# Nanobody variants against ribosomal protein S9

The target was 30S ribosomal protein S9 from Methylobacterium.

Target sequence: MRNRSFAVRKARKGWGVYCARTGEPVRVNGREQTGLPRETAAELATSLKILAYIQAEFDQRRASNPHTLH

Starting nanobody, numbered sequentially: QVQLVESGGGLVQAGGSLRLSCAASGFTLSKKVVGWYRQAPGKQRELVAAINNFSIAVYADFVKGRFTISRGNAKNTVYLQMNSLSVEDTAVYYCATSENPFAFLRDPGYWGQGTQVTVSS

Predicted complex (target, then binder):
Amino acid sequence: MRNRSFAVRKARKGWGVYCARTGEPVRVNGREQTGLPRETAAELATSLKILAYIQAEFDQRRASNPHTLH
Amino acid sequence: QVQLVESGGGLVQAGGSLRLSCAASGFTLSKKVVGWYRQAPGKQRELVAAINNFSIAVYADFVKGRFTISRGNAKNTVYLQMNSLSVEDTAVYYCATSENPFAFLRDPGYWGQGTQVTVSS
């Protein structure tokens, strides 16, 4: 989960959160995140971005640690 | 008024398990990014795992497959289930959160006092 964009889009019913790279809806516990209130979709997109930043930091720490398997 | 309290630490034999709890008072934790950190003697504090307000979690590689972060939706509490513990897991464990999600990335402003985990060989 790199720091990739998540798009919030209005649909026929409610709002959804989509992976900008693939255009597919984000899934949480197997459930597509569509048909949401606008504020909920925005919150989810922000929260996914935060987790992506945290994951990138974990990856960077591993890469820069001289005692890892590199 | 805003307070985080960790519990569930203690002494455990290598290979054992512990479940840590982080209970919040004065605010709703379910809408927050929450992280578990640990600090071993003589080492810098390090992030172990984080969970967002949609219960999506990320983990440091050194705990992958052994630790699980989760939410207790009725108890305003976040948990860390720690399995297959080894001596290298000995540390004070802290939970932390922030007023807004982007503040979490720099320095969470809200920390518990910590709970000691000691793994004996």

No binder was made or assayed; all structures and outcomes are predictions.

## Step 1: F54I

Binder Phe54, in CDR2, lay against target Thr40, Glu43, Leu44 and Ser47. The F54I variant was predicted to bind less tightly than the starting design. Isoleucine kept only Leu44 of those partners and added target Val28. Its branched shape may have suited this patch poorly.

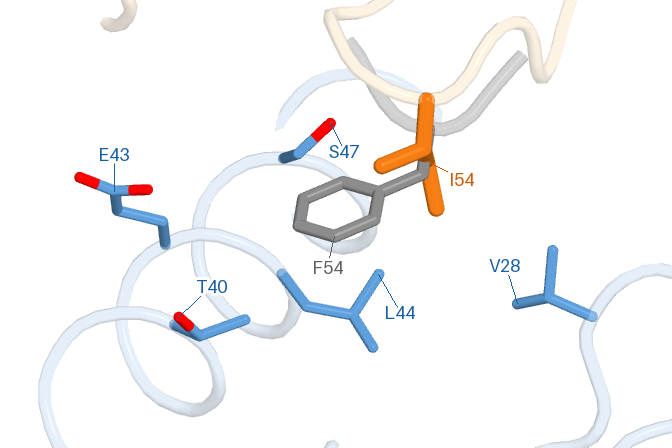
F54I (old side chain gray, new orange) with target Val28, Thr40, Glu43, Leu44 and Ser47 (blue). Each close-up shows one of several predicted models, with close polar atoms joined by dashes; the description keeps to bonds found in a majority of the models.

## Step 2: F54S and I56V

Binder Phe54 became serine, and nearby Ile56, which touched target Val28 and Leu51, became valine. Against the starting design, modelled binding was tighter, and both changes were kept. Ser54 touched only target Val28, while Val56 retained both partners and added target Leu48. The smaller side chains may have let CDR2 settle closer to the target helix.

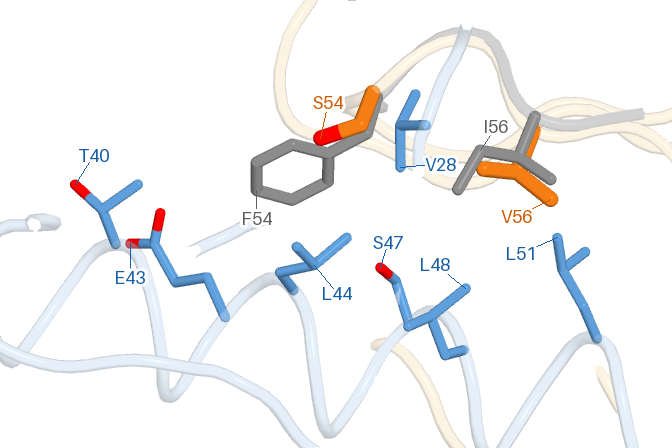
F54S and I56V with target Val28, Leu44, Leu48 and Leu51.

## Step 3: N52D and S54F

In CDR2, Asn52 hydrogen-bonded to target Ser47 and touched Leu51, while Ser54 met target Val28. With N52D and S54F, predicted binding ended up about level with the best design so far, and neither was kept. Asp52 preserved the hydrogen bond and Phe54 regained target Thr40, Glu43 and Leu44, but binder Asn53 lost its bond to Ser47. Gains and losses may have cancelled.

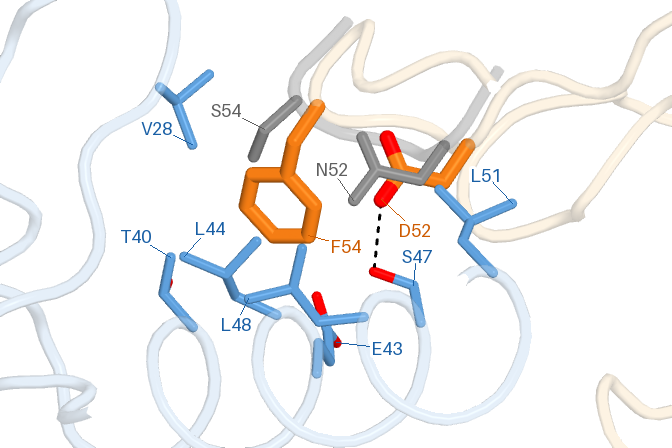
N52D and S54F with target Thr40, Glu43, Leu44, Ser47 and Leu51.

## Step 4: Y59I and A103S

Tyr59 in CDR2 grazed target Phe58, and Ala103 in CDR3 had no lasting target contact. The variant was predicted to bind more tightly than the best design so far, and both changes were carried forward. Neither new residue gained a contact. Binder Pro101 lost target Ile50, and binder Asp61 approached the like-charged target Asp59, so the contacts did not explain the improvement.

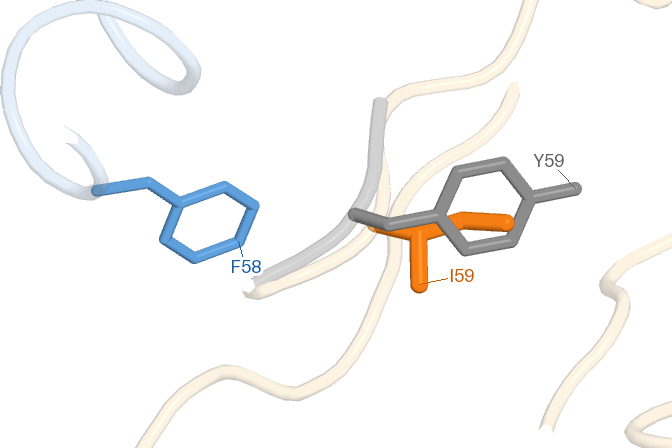
Y59I with target Phe58.

## Step 5: I59S and P101W

Binder Ile59 brushed target Phe58, and Pro101 in CDR3 rested on target Thr46. Relative to the best design so far, computed binding was far weaker. The variant could not be placed reliably on the target. Replacing rigid proline with bulky tryptophan may have disturbed CDR3, although I59S could also have contributed.

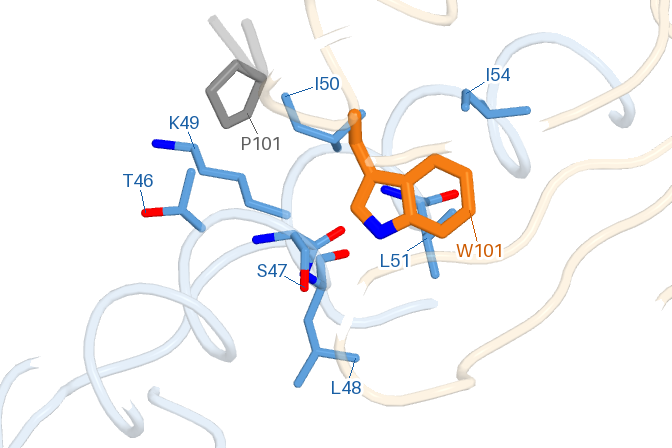
P101W, overlaid on the earlier design's pose, with target Thr46, Ser47 and Ile50.

## Step 6: A50S and F104L

Ala50 in CDR2 lightly touched target Leu51 and Ile54, and Phe104 in CDR3 lay against target Ile50 and Ile54. These changes gave a much weaker predicted binder, with no dependable model of the complex. A hydroxyl beside nonpolar residues, loss of the aromatic ring, or both could have been responsible.

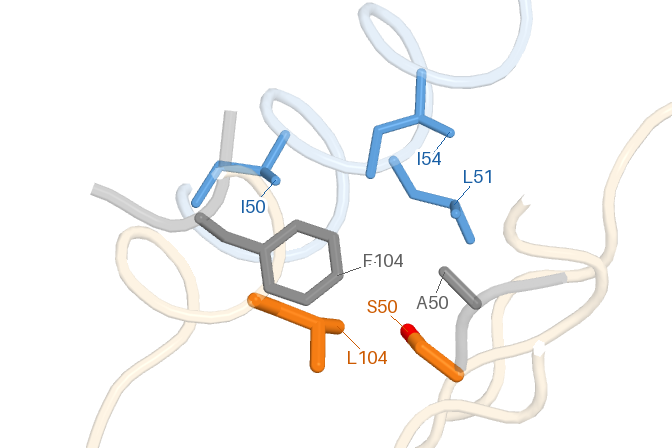
A50S and F104L with target Ile50, Leu51 and Ile54.

## Step 7: V33E

Val33 in CDR1 sat against target Ser47 and Ile50. The V33E variant was expected to bind far less tightly than the best design so far. Its position on the target was uncertain. Burying a charge against this largely nonpolar surface was probably costly.

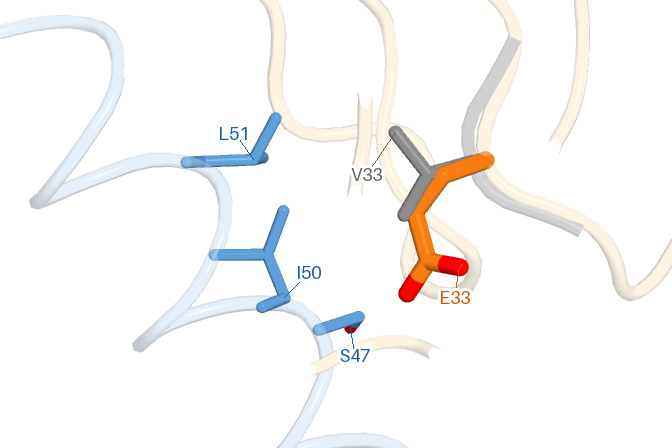
V33E, overlaid on the earlier design's pose, with target Ser47, Ile50 and Leu51.

## Step 8: N52P and P101T

Binder Asn52 hydrogen-bonded to target Ser47, and binder Pro101 touched target Thr46. Compared with the best design so far, modelled binding was far weaker, and no reliable arrangement emerged. Proline lacks asparagine's hydrogen-bonding side chain, and either change could have altered a loop's backbone.

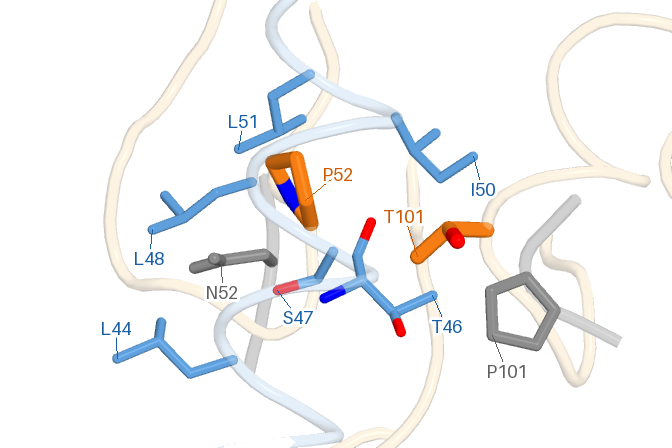
N52P and P101T, overlaid on the earlier design's pose, with target Thr46, Ser47 and Leu51.

## Step 9: V56I and L105F

Binder Val56 contacted target Val28, Leu48 and Leu51, and Leu105 in CDR3 contacted target Ile50 and Tyr53. Introducing both changes left the binder much weaker in prediction. Ile56 lost Leu48, whereas Phe105 kept both partners. The larger side chains may have fitted less well, though the contacts hardly explained so large a drop.

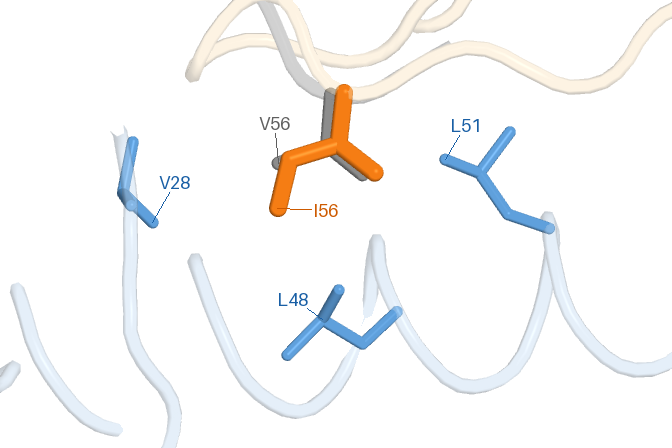
V56I with target Val28, Leu48 and Leu51.

## Step 10: V56I

Binder Val56, against target Val28, Leu48 and Leu51, was next changed alone. The variant was predicted to bind less tightly than the best design so far. Ile56 retained only Leu51, while binder Ser54 gained target Val28. This suggested that valine fitted the site better and had helped in step 2, and that L105F had added to the loss in step 9.

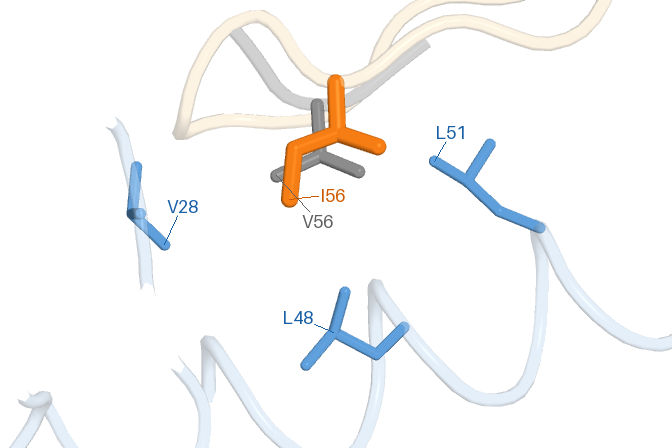
V56I alone with target Val28, Leu48 and Leu51.

## Step 11: K31Y and P101F

Lys31 in CDR1 skimmed target Glu43, and binder Pro101 met target Thr46. Against the best design so far, computed binding was far weaker, and the complex could not be modelled with confidence. Proline may have been needed to shape CDR3, but the effect of K31Y was not separated.

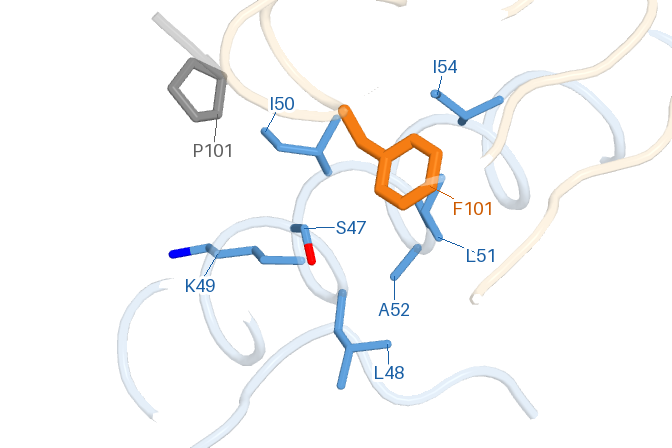
P101F, overlaid on the earlier design's pose, with target Ser47, Ile50 and Leu51.

## Step 12: V33L

Binder Val33, beside target Ser47 and Ile50, became leucine. With this change, predicted binding ended up weaker. Leu33 traded Ser47 for target Leu51, binder Asn53 gained a hydrogen bond to the backbone of target Thr40, and binder Phe102 lost target Lys49. The longer side chain apparently shifted the neighboring loops.

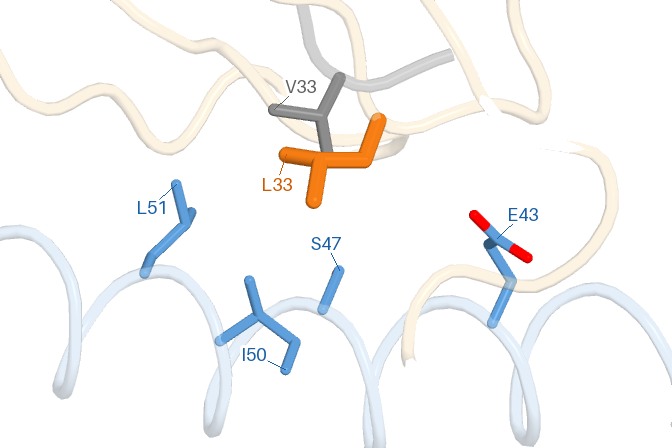
V33L with target Glu43, Ser47, Ile50 and Leu51.

## Step 13: I51G and L105D

Ile51 in CDR2 made marginal contact with target Leu51, and binder Leu105 lay against target Ile50 and Tyr53. The variant was expected to bind less tightly than the best design so far. Gly51 stayed marginal. Asp105 exchanged its nonpolar contacts for a salt bridge to target Arg61, close to the like-charged target Glu57. Lost packing, repulsion or glycine's flexibility may have outweighed that bridge.

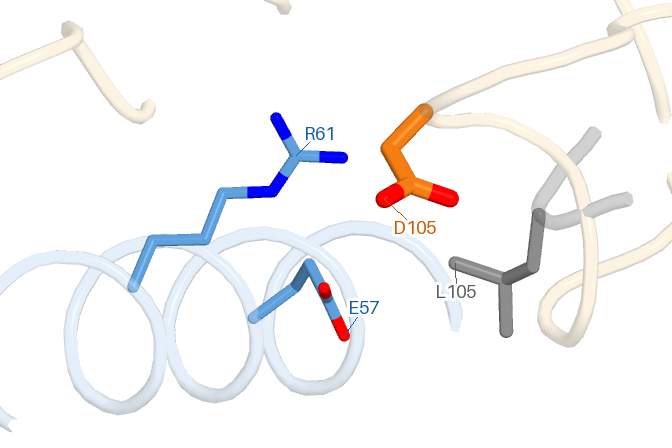
L105D, with the old binder overlaid on the new pose, beside target Glu57 and Arg61.

## Step 14: P101I and F102W

In CDR3, Pro101 touched target Thr46, and Phe102 covered target Thr46, Lys49 and Ile50. Relative to the best design so far, modelled binding was far weaker, without a trustworthy placement. Losing proline's constraint or enlarging the adjacent ring may have spoiled the loop's fit.

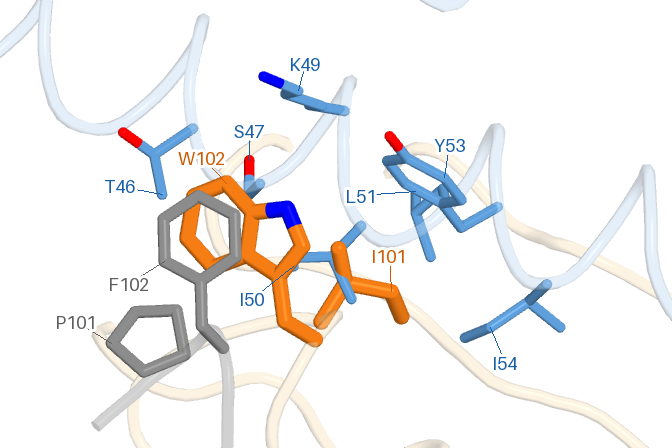
P101I and F102W, overlaid on the earlier design's pose, with target Thr46, Lys49 and Ile50.

## Step 15: S98W

Ser98 in CDR3 made no persistent contact with the target. Introducing S98W produced a weaker predicted binder. Trp98 reached target Ile50 and Ile54, and binder Lys31 formed a salt bridge with target Glu39, but binder Phe102 lost target Thr46 and Lys49. The added bulk probably displaced existing packing.

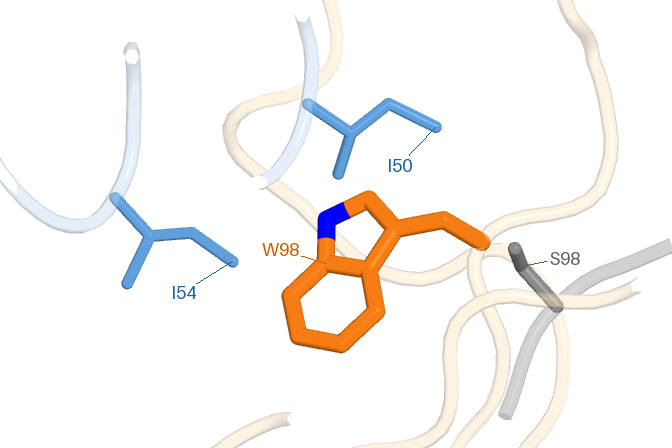
S98W with target Ile50 and Ile54.

## Step 16: F102Y and L105W

Binder Phe102 contacted target Thr46, Lys49 and Ile50, and binder Leu105 contacted target Ile50 and Tyr53. The variant was computed to bind less tightly than the best design so far. Tyr102 lost Lys49, and both Trp105 and binder Val33 lost Ile50. The larger residues may have loosened the fit around the target helix.

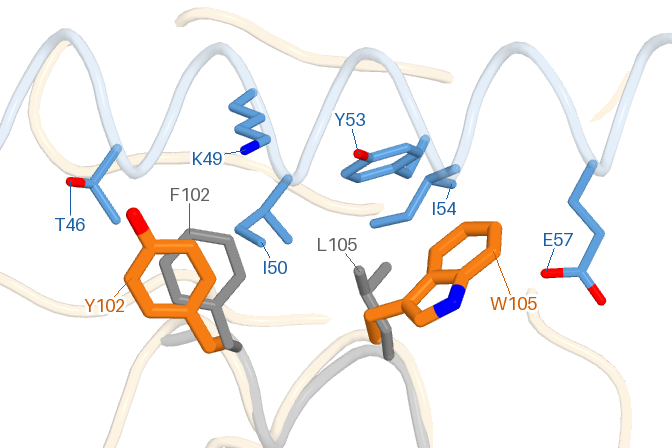
F102Y and L105W with target Thr46, Lys49, Ile50 and Tyr53.

## Step 17: S54W

Binder Ser54 only grazed target Val28 and Leu44. Compared with the best design so far, S54W was predicted to bind more tightly, and it was kept. Trp54 lay against target Val28, Glu43 and Leu44, with no contacts lost elsewhere. Its broad ring probably spanned the target's loop and helix without crowding other binder residues.

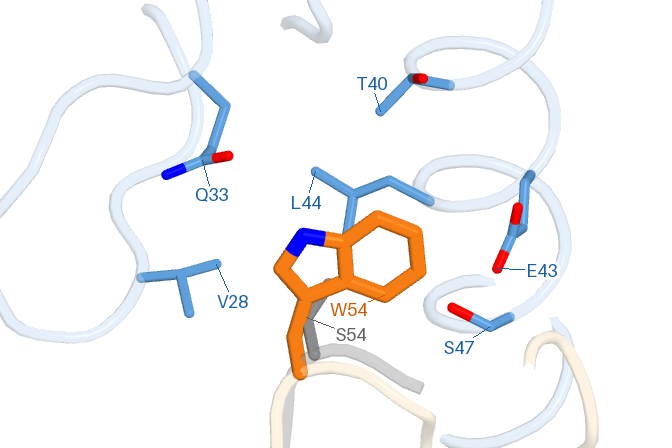
S54W with target Val28, Glu43 and Leu44.

## Step 18: V33I

Binder Val33, against target Ser47 and Ile50, became isoleucine. Modelled binding ended up about equal to that of the best design so far, and valine was retained. Ile33 kept both contacts. Unlike leucine, isoleucine shares valine's branching next to the backbone, which may have preserved the fit.

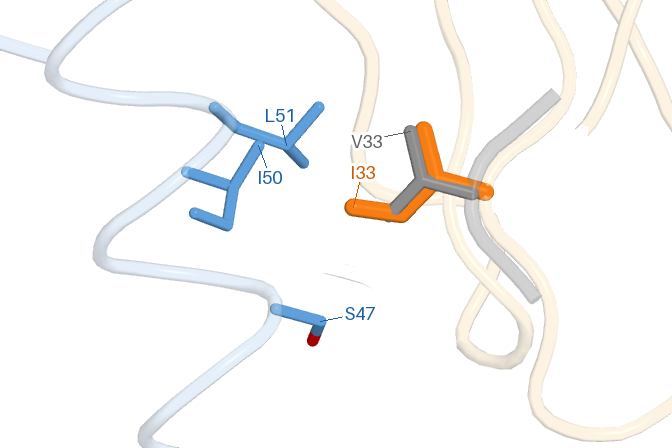
V33I with target Ser47, Ile50 and Leu51.

## Step 19: N53R

Asn53 in CDR2 brushed target Glu43. The N53R variant was predicted to bind far less tightly than the best design so far. Arg53 formed a salt bridge with Glu43, but binder Lys31 lost that residue and binder Val33 lost target Ser47. Arginine may have displaced CDR1, although the contacts only partly explained the large loss.

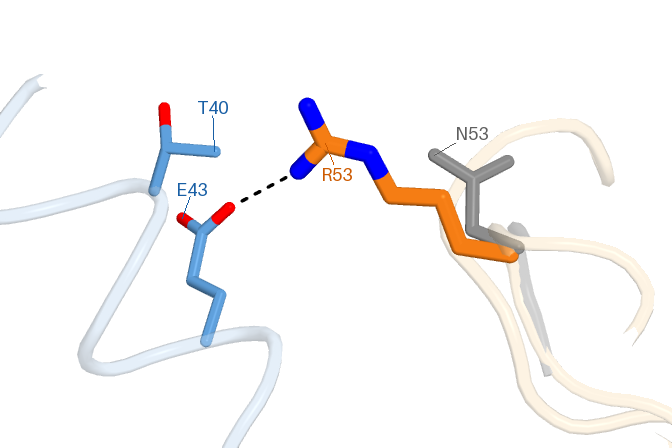
N53R with target Thr40 and Glu43.

## Final design

The best design came from step 17 and carried F54W, I56V, Y59I and A103S. It was predicted to bind far more tightly than the starting nanobody, with a confidently modelled interface.

Final sequence: QVQLVESGGGLVQAGGSLRLSCAASGFTLSKKVVGWYRQAPGKQRELVAAINNWSVAVIADFVKGRFTISRGNAKNTVYLQMNSLSVEDTAVYYCATSENPFSFLRDPGYWGQGTQVTVSS

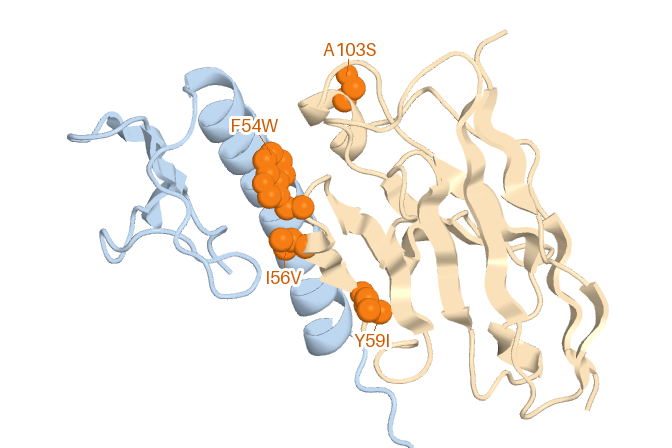
The final complex, with the target pale blue, the binder pale orange and the changed side chains as orange spheres.

## What the predictions favor

The predictions favored close, mostly nonpolar packing along the target helix. In CDR2, this meant a broad aromatic Trp54 over target Val28, Glu43 and Leu44, a compact Val56 against target Val28, Leu48 and Leu51, and a hydrogen-bonding residue at 52 for target Ser47. Binder position 33 suited valine or isoleucine.

In CDR3, Pro101, Phe102, Phe104 and Leu105 covered the helix face from target Thr46 to Ile54. Binder Leu47, Val58 and Ala60 met target Phe58, and binder Asp61 formed a salt bridge with target Arg62, but these four were never varied.

The predictions argued against glutamate or leucine at binder position 33, arginine at 53, isoleucine at 54 or 56, and tryptophan at 98. Every variant replacing Pro101, Phe102, Phe104 or Leu105 also fared worse, though always with two changes at once. New salt bridges did not compensate where existing packing was lost.